Engineer: The target is the bacterial ribosome maturation factor RimM, possibly just one domain of it: MVLGDMAEDFHYSADEYLLLGKITKAHGMRGEVKVFLYSGQPENIRSYKELFLIDRQGELFGPLAVLRSRDQAKLAIVQFASVTDRNQAEEIEGRGVLLAKTDLPEIPEDEYYWHQYIGKAVVDVTGKNLGRVAQIFRTGLQDVLVIKGIDADEEILIPVTREIIVGETAGELTVDPPPGLLELNSGS

The starting minibinder is: SRERRVRRYERAIERIVRIYEYYMGPEGVDELRKELEENMEENLEYMSENARKNLLIRRPRGSVR

In silico complex, binder last:
Amino acid sequence: MVLGDMAEDFHYSADEYLLLGKITKAHGMRGEVKVFLYSGQPENIRSYKELFLIDRQGELFGPLAVLRSRDQAKLAIVQFASVTDRNQAEEIEGRGVLLAKTDLPEIPEDEYYWHQYIGKAVVDVTGKNLGRVAQIFRTGLQDVLVIKGIDADEEILIPVTREIIVGETAGELTVDPPPGLLELNSGS
Amino acid sequence: SRERRVRRYERAIERIVRIYEYYMGPEGVDELRKELEENMEENLEYMSENARKNLLIRRPRGSVR
């Protein structure tokens, strides 16, 4: 299952919910479902007590209590308390899986959530506006922010490190890249 | 189109490698390039409209020390 082929538009309040993944298939006869997680980290689902589901019509279901989950590669096999047989599991195939933002756990200072950065304005330590965070790349090392500059053709790539991302407010990231780094971002 | 995004991603690999080499030195550059190539499908997904879906992804902030 290729991540890009599984990503579909669900219509939910982005102010209230975060999208974790999607139910792919019923599993077994007792109501378990396979859940594909966009994070690639199925163990994260163990930290949530309740989740919501969203269908392609924008209808919200839940909360659904999570009884248990276990890993299978990049999938989680999940038992919801209210989904107890295969027919019920099949009825929810294809739905998006949401976490309410109020249920988001606190994380250590050396971690971040992508949603905290995507869409924020980016300024340097002198106050110069560099653009907005459009995307983040996973690299196996530090993630990389892709900032869409004020010029529509400009993209600025900045590693997500504690030394470079030095400030964050609700609408803004402050960056302090080392000398020369921004100049390497010039180009095609 | 997907073809355009692949070409854009391949150019981004070279820029990312240059940035890390400048910042961290040359050690590990070959492994970084390999990781970026291996993560291409996931990163192409994030280059699409789905990056605007408020996805729940928890990641480390790196450090040079």

Analyst: All structures and outcomes here are computed predictions, with no binding measurements behind them.

Engineer: The binder's loop residue Ser63 hydrogen-bonds to the target's Glu163. How would S63N change the interaction?

Analyst: It likely wouldn't, so the starting design remains the incumbent. Asn63 bonds to the target's Arg162 and Gln142 instead, apparently an even trade.

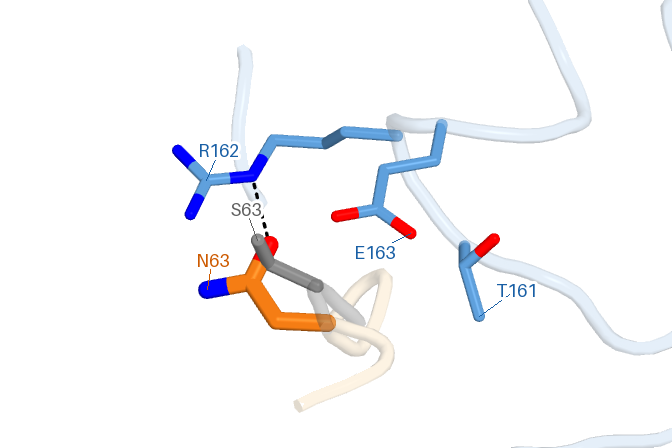
S63N near the target's Thr161, Arg162 and Glu163, with the old side chain gray, the new orange and target residues blue. Only one of the repeated predictions is pictured each time, with dashes for its possible hydrogen bonds; the text follows the consensus of the predictions, so the two can differ.

Engineer: Y22N/E35D/N43E alters both helices. On the target, Tyr22 contacts Pro179, Gly180 and Leu184, Glu35 meets Gly140, and Asn43 touches Phe137 and bonds to Arg138's backbone. Should I worry?

Analyst: Yes, binding is predicted to worsen. Asn22 only grazes Leu184, Asp35 bonds to Gly140's backbone, and Glu43 salt-bridges Arg138 but leaves Phe137. Lost packing may outweigh the polar gains, though no swap is isolated.

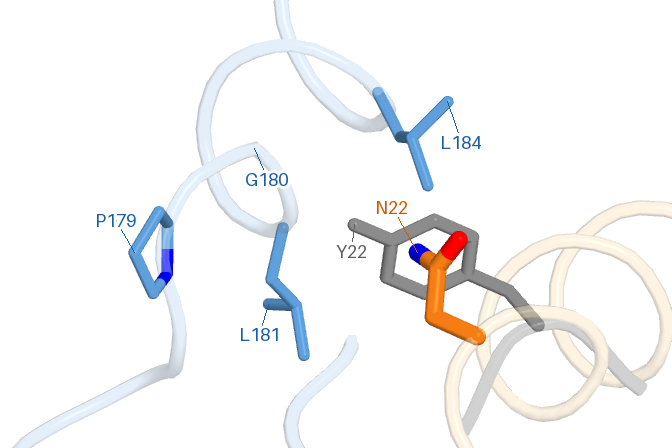
Y22N near the target's Pro179, Gly180, Leu181 and Leu184.

Engineer: Arg11, in the first helix, has no stable target contact. Is binding lower or higher after R11L?

Analyst: Essentially the same in the prediction. Leu11 finds no steady partner either.

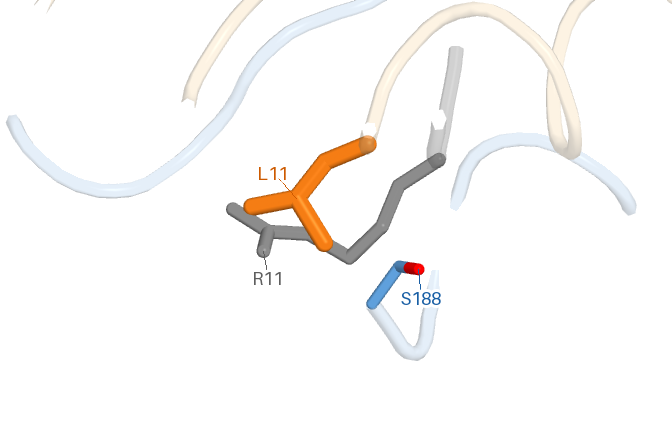
R11L with the target's Ser188.

Engineer: The loop's Ile57 rests against the target's Ser39 and Trp114. What would I57A do?

Analyst: It is expected to weaken binding. Alanine keeps a backbone bond to Trp114 but seems too short to pack against either residue.

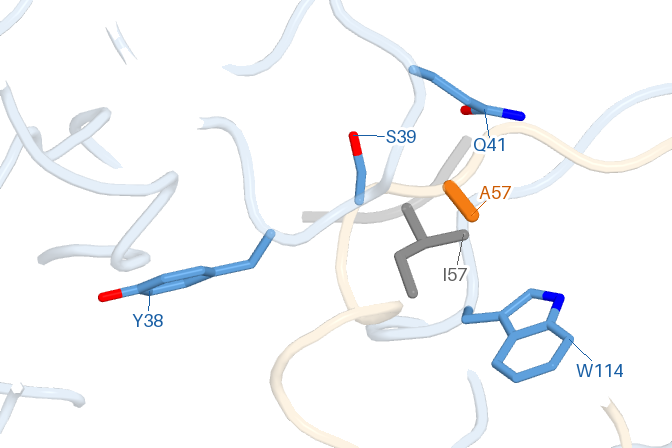
I57A near the target's Tyr38, Ser39, Gln41 and Trp114.

Engineer: Ala12, in the first helix, sits against the target's Phe137. Could A12G wreck binding?

Analyst: It is predicted to hurt. Glycine loses that contact, and its flexibility may also loosen the helix.

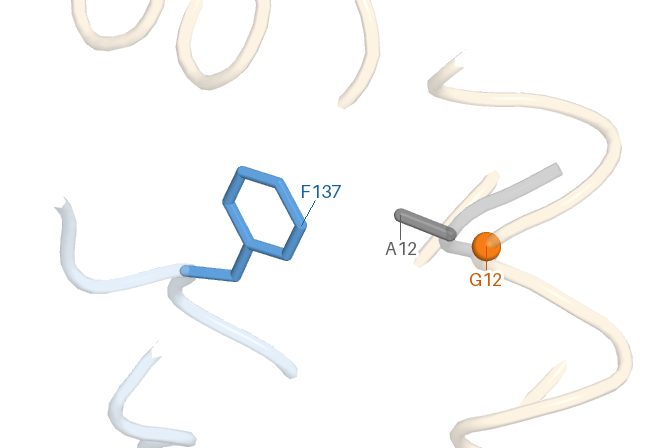
A12G beside the target's Phe137.

Engineer: Glu45, in the second helix, touches the target's Leu3, Gly4 and Ala7. In the loop, Lys53 has no steady partner, while Asn54 meets the target's Ala14 and Leu19. Lower or higher after E45D/K53R/N54I?

Analyst: Lower, as modelled. Asp45 and Arg53 only brush the target, and Ile54 moves to its Trp114, giving up a backbone bond to Leu19. The blame can't be divided among them.

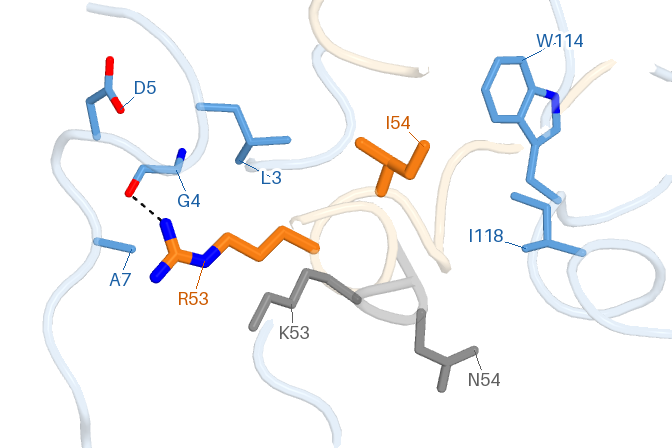
N54I and K53R near the target's Leu3, Ala7, Trp114 and Ile118, with the old binder overlaid on the new pose.

Engineer: How would N43S alone affect things, given Asn43's contacts with the target's Phe137 and Arg138?

Analyst: It would probably weaken binding. Ser43 holds neither, suggesting serine lacks the necessary reach.

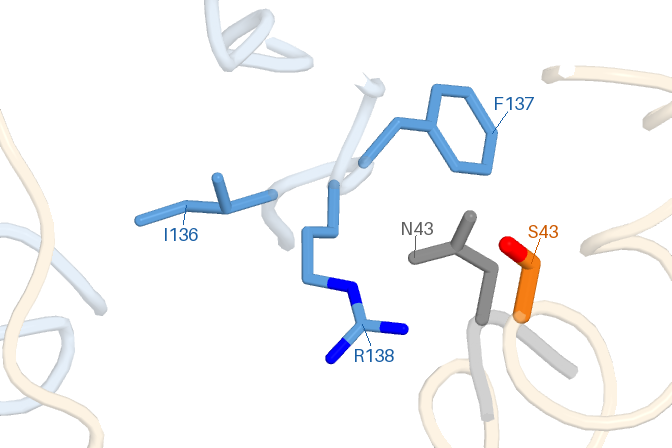
N43S near the target's Ile136, Phe137 and Arg138.

Engineer: The loop's Leu55 lies against the target's Leu19 and Tyr38. Is L55A a worry?

Analyst: No, it seems to leave predicted binding alone. Ala55 loses that packing but makes a backbone bond to the target's His115, which may compensate.

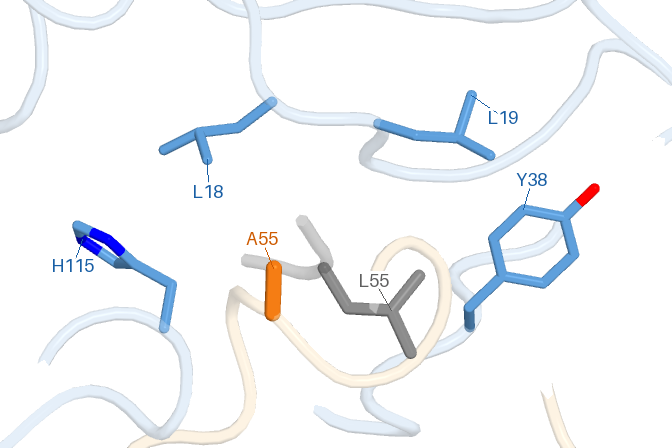
L55A near the target's Leu18, Leu19, Tyr38 and His115.

Engineer: Arg18, in the first helix, grazes the target's Leu184. Does R18K lower or raise binding?

Analyst: Neither, by the prediction. Lysine keeps both the charge and the glancing contact.

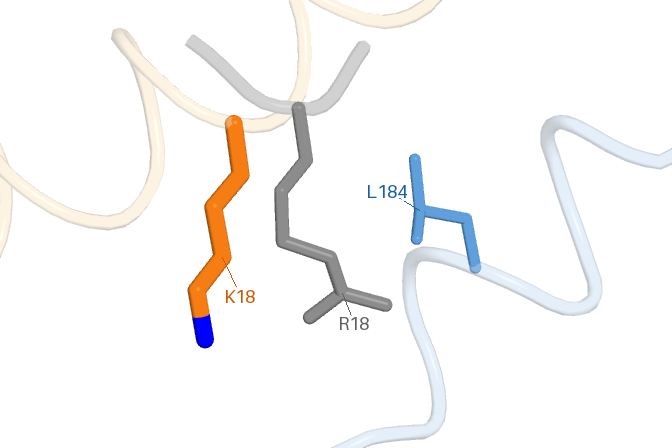
R18K beside the target's Leu184.

Engineer: How would N54Y change the interaction? Asn54 touches the target's Ala14 and pairs backbones with Leu19.

Analyst: It is predicted to strengthen it, and this variant becomes the incumbent. Tyr54 leaves those partners for the target's Tyr38 and Trp114, whose rings plausibly suit another aromatic. Nearby, the binder's Arg52, Lys53 and Leu55 gain contacts with the target's Tyr12, Tyr38 and His115, respectively.

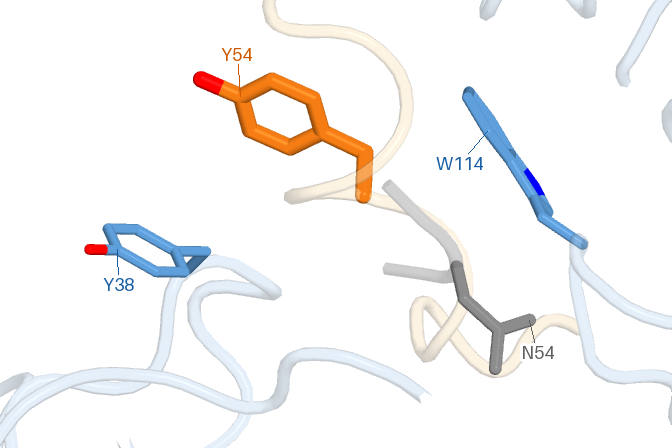
N54Y with the target's Tyr38 and Trp114, the old binder overlaid on the new pose.

Engineer: Arg61, near the binder's tail, bonds to the backbones of the target's Glu109, Asp110 and Ile165, and lies against Tyr112 and Arg162. Should R61I worry me?

Analyst: No, computed binding holds about level, so the incumbent stays. Ile61 keeps only the Asp110 bond but adds packing on the target's Glu111, Val160 and Thr161, perhaps offsetting the loss.

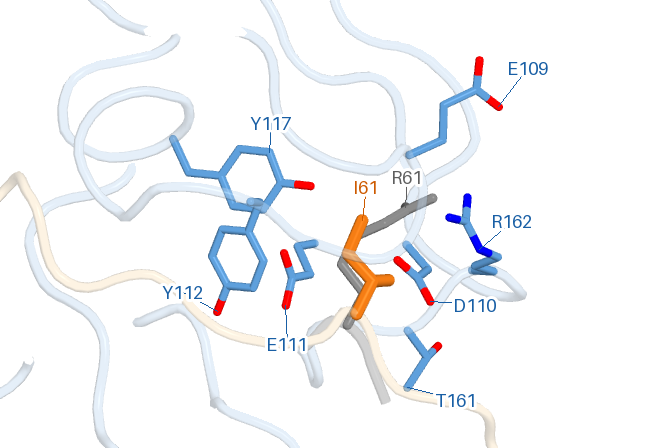
R61I near the target's Glu109, Asp110, Tyr112 and Arg162.

Engineer: On the target, the first helix's Arg8 bonds to Gln135 and salt-bridges Glu155, the second helix's Leu36 touches Thr139, and the tail's Val64 meets Thr161 and Glu163. Lower or higher after R8Q/L36H/V64N?

Analyst: Predicted lower. His36 and Asn64 keep their partners, but neutral Gln8 loses its bonds, and the binder's Ile19 slips off the target's Leu157 and Pro159. The lost charge is a suspect, though it isn't tested alone.

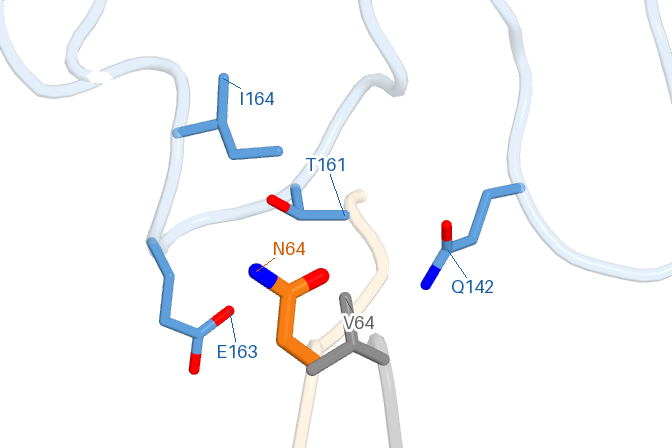
V64N near the target's Gln142, Thr161, Glu163 and Ile164.

Engineer: The loop's Leu56 nestles among the target's Leu18, Leu20, Leu99 and Tyr113. What would L56I do?

Analyst: It would weaken modelled binding. Ile56 no longer reaches Leu99. Isoleucine branches closer to the backbone, which probably fits this hydrophobic pocket less well.

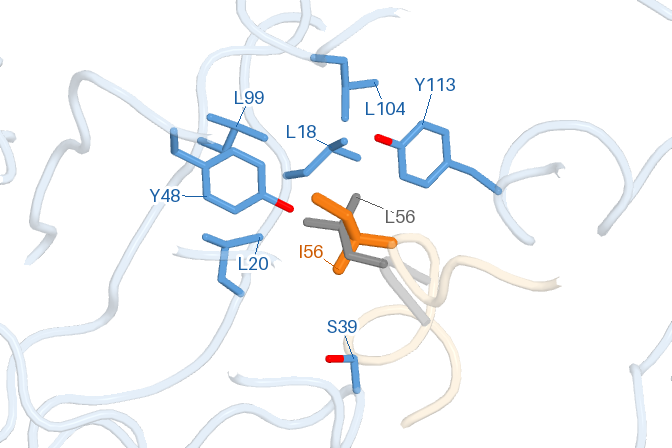
L56I among the target's Leu18, Leu20, Leu99 and Tyr113.

Engineer: Glu35 rests on the target's Gly140. Might E35K damage binding?

Analyst: No, it is predicted to enhance it, giving a new incumbent. Lys35 only skims the target's Thr139 and Gly140, while the binder's Arg59 gains a bond to the target's Leu141 backbone. These contacts explain little, though positive charge may suit this acidic target.

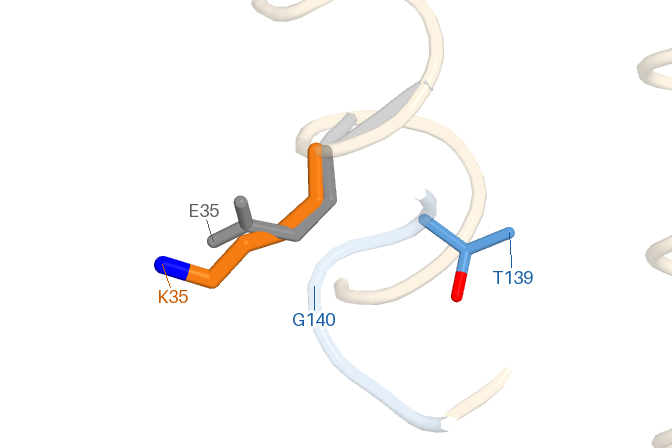
E35K near the target's Thr139 and Gly140.

Engineer: Arg61 now also touches the target's Val160 and bonds to Arg162. Is binding lower or higher with R61I in this background?

Analyst: Neither, as predicted, and Arg61 stays. Isoleucine again appears to trade hydrogen bonds for packing, adding the target's Glu111 and Thr161.

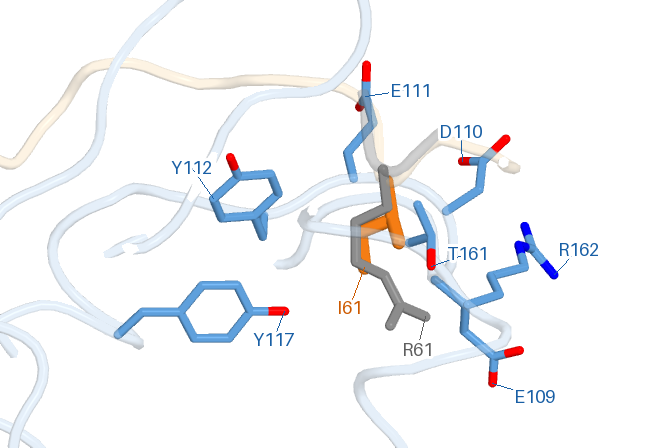
R61I near the target's Asp110, Glu111, Tyr112 and Thr161.

Engineer: How would I57F change things where Ile57 meets the target's Ser39 and Trp114?

Analyst: It is expected to weaken binding. Phe57 keeps both and reaches the target's Arg138, but the binder's Leu56 loses the target's Leu99, and Arg59 loses its bond to Leu141. The ring may displace its neighbors. With alanine also worse, the site seems to want a medium-sized residue.

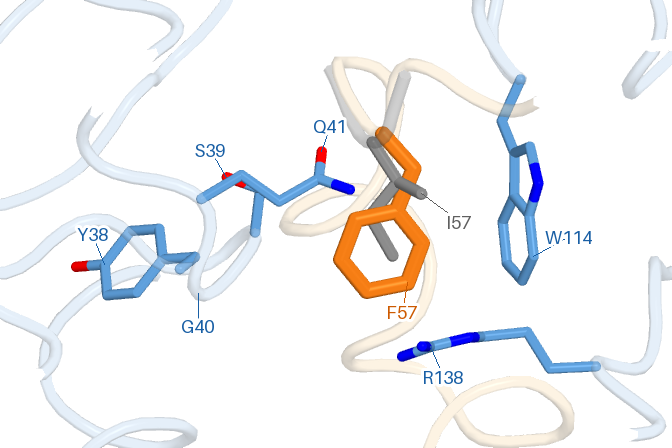
I57F near the target's Ser39, Trp114 and Arg138.

Engineer: Y23F/L32H/N39Q spans both helices. On the target, Tyr23 lies against Pro178 and Leu181, Leu32 touches Leu141, and Asn39 bonds to Arg138's backbone. Should I be concerned?

Analyst: No, predicted binding improves, and this becomes the incumbent. Phe23 keeps the same nonpolar partners, His32 adds the target's Thr139, and Gln39 packs on Thr139 while bonding to Gly140's backbone. A closer fit to that target loop may help, but no single swap can take the credit.

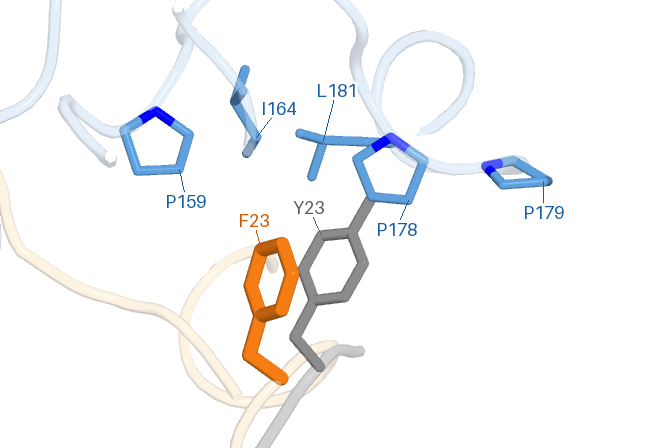
Y23F near the target's Pro159, Pro178 and Leu181.

Engineer: Leu55 now touches the target's Leu18, His115 and Ile118. Lower or higher after L55M?

Analyst: Essentially the same in the model, so leucine stays. Met55 loses Leu18 but keeps the others, including the His115 backbone bond that alanine also made. The side chain seems secondary here.

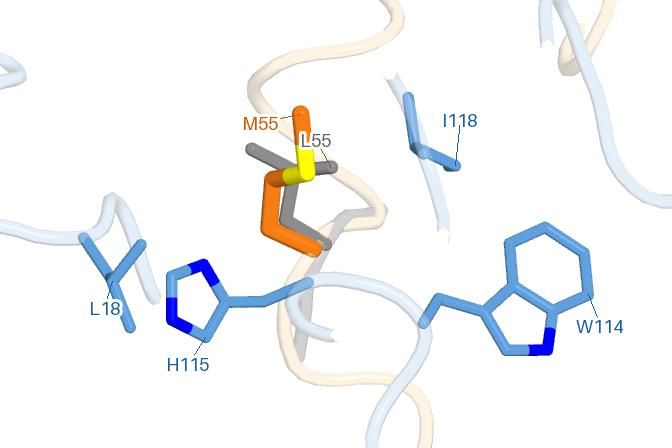
L55M near the target's Leu18, Trp114, His115 and Ile118.

Engineer: Which design comes out best overall?

Analyst: The one carrying Y23F/L32H/E35K/N39Q/N54Y, with a confidently modelled interface and far better predicted binding than the start: SRERRVRRYERAIERIVRIYEYFMGPEGVDEHRKKLEEQMEENLEYMSENARKYLLIRRPRGSVR

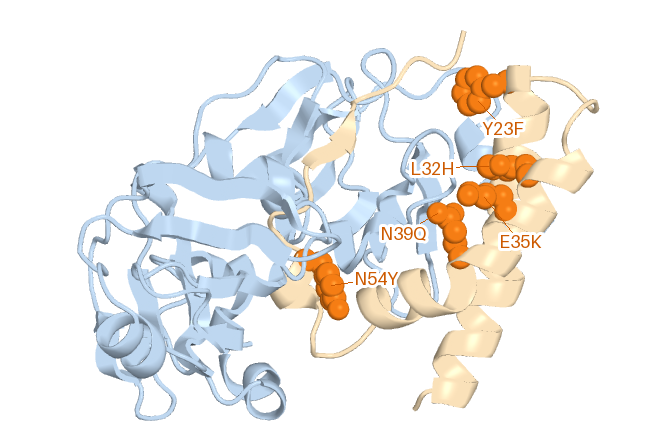
The final complex, with the target pale blue, the binder pale orange and changed side chains as orange spheres.

Engineer: So what does this target want from a binder?

Analyst: The predictions favor well-fitted packing in the binder's long loop: aromatic Tyr54 against the target's Tyr38 and Trp114, Leu56 in the pocket around Leu99, and medium-sized Ile57 on Ser39 and Trp114.

In the helices, they favor Ala12 over glycine, Asn43 reaching the target's Phe137 and Arg138, and Lys35 over glutamate. Support for Tyr22, for Arg8 opposite the target's Glu155, and for Phe23, His32 and Gln39 comes only from combined swaps. The binder's Ile16 and Ile19 pack on the target's Leu157, and its Arg58 and Arg59 salt-bridge the target's Glu111 and Asp143, but none of these is varied.

Binder positions 11, 18, 55, 61 and 63 tolerate the swaps tried. The predictions argue against shrinking 12, 43 or 57, putting a bulky ring at 57, or moving the branch point at 56.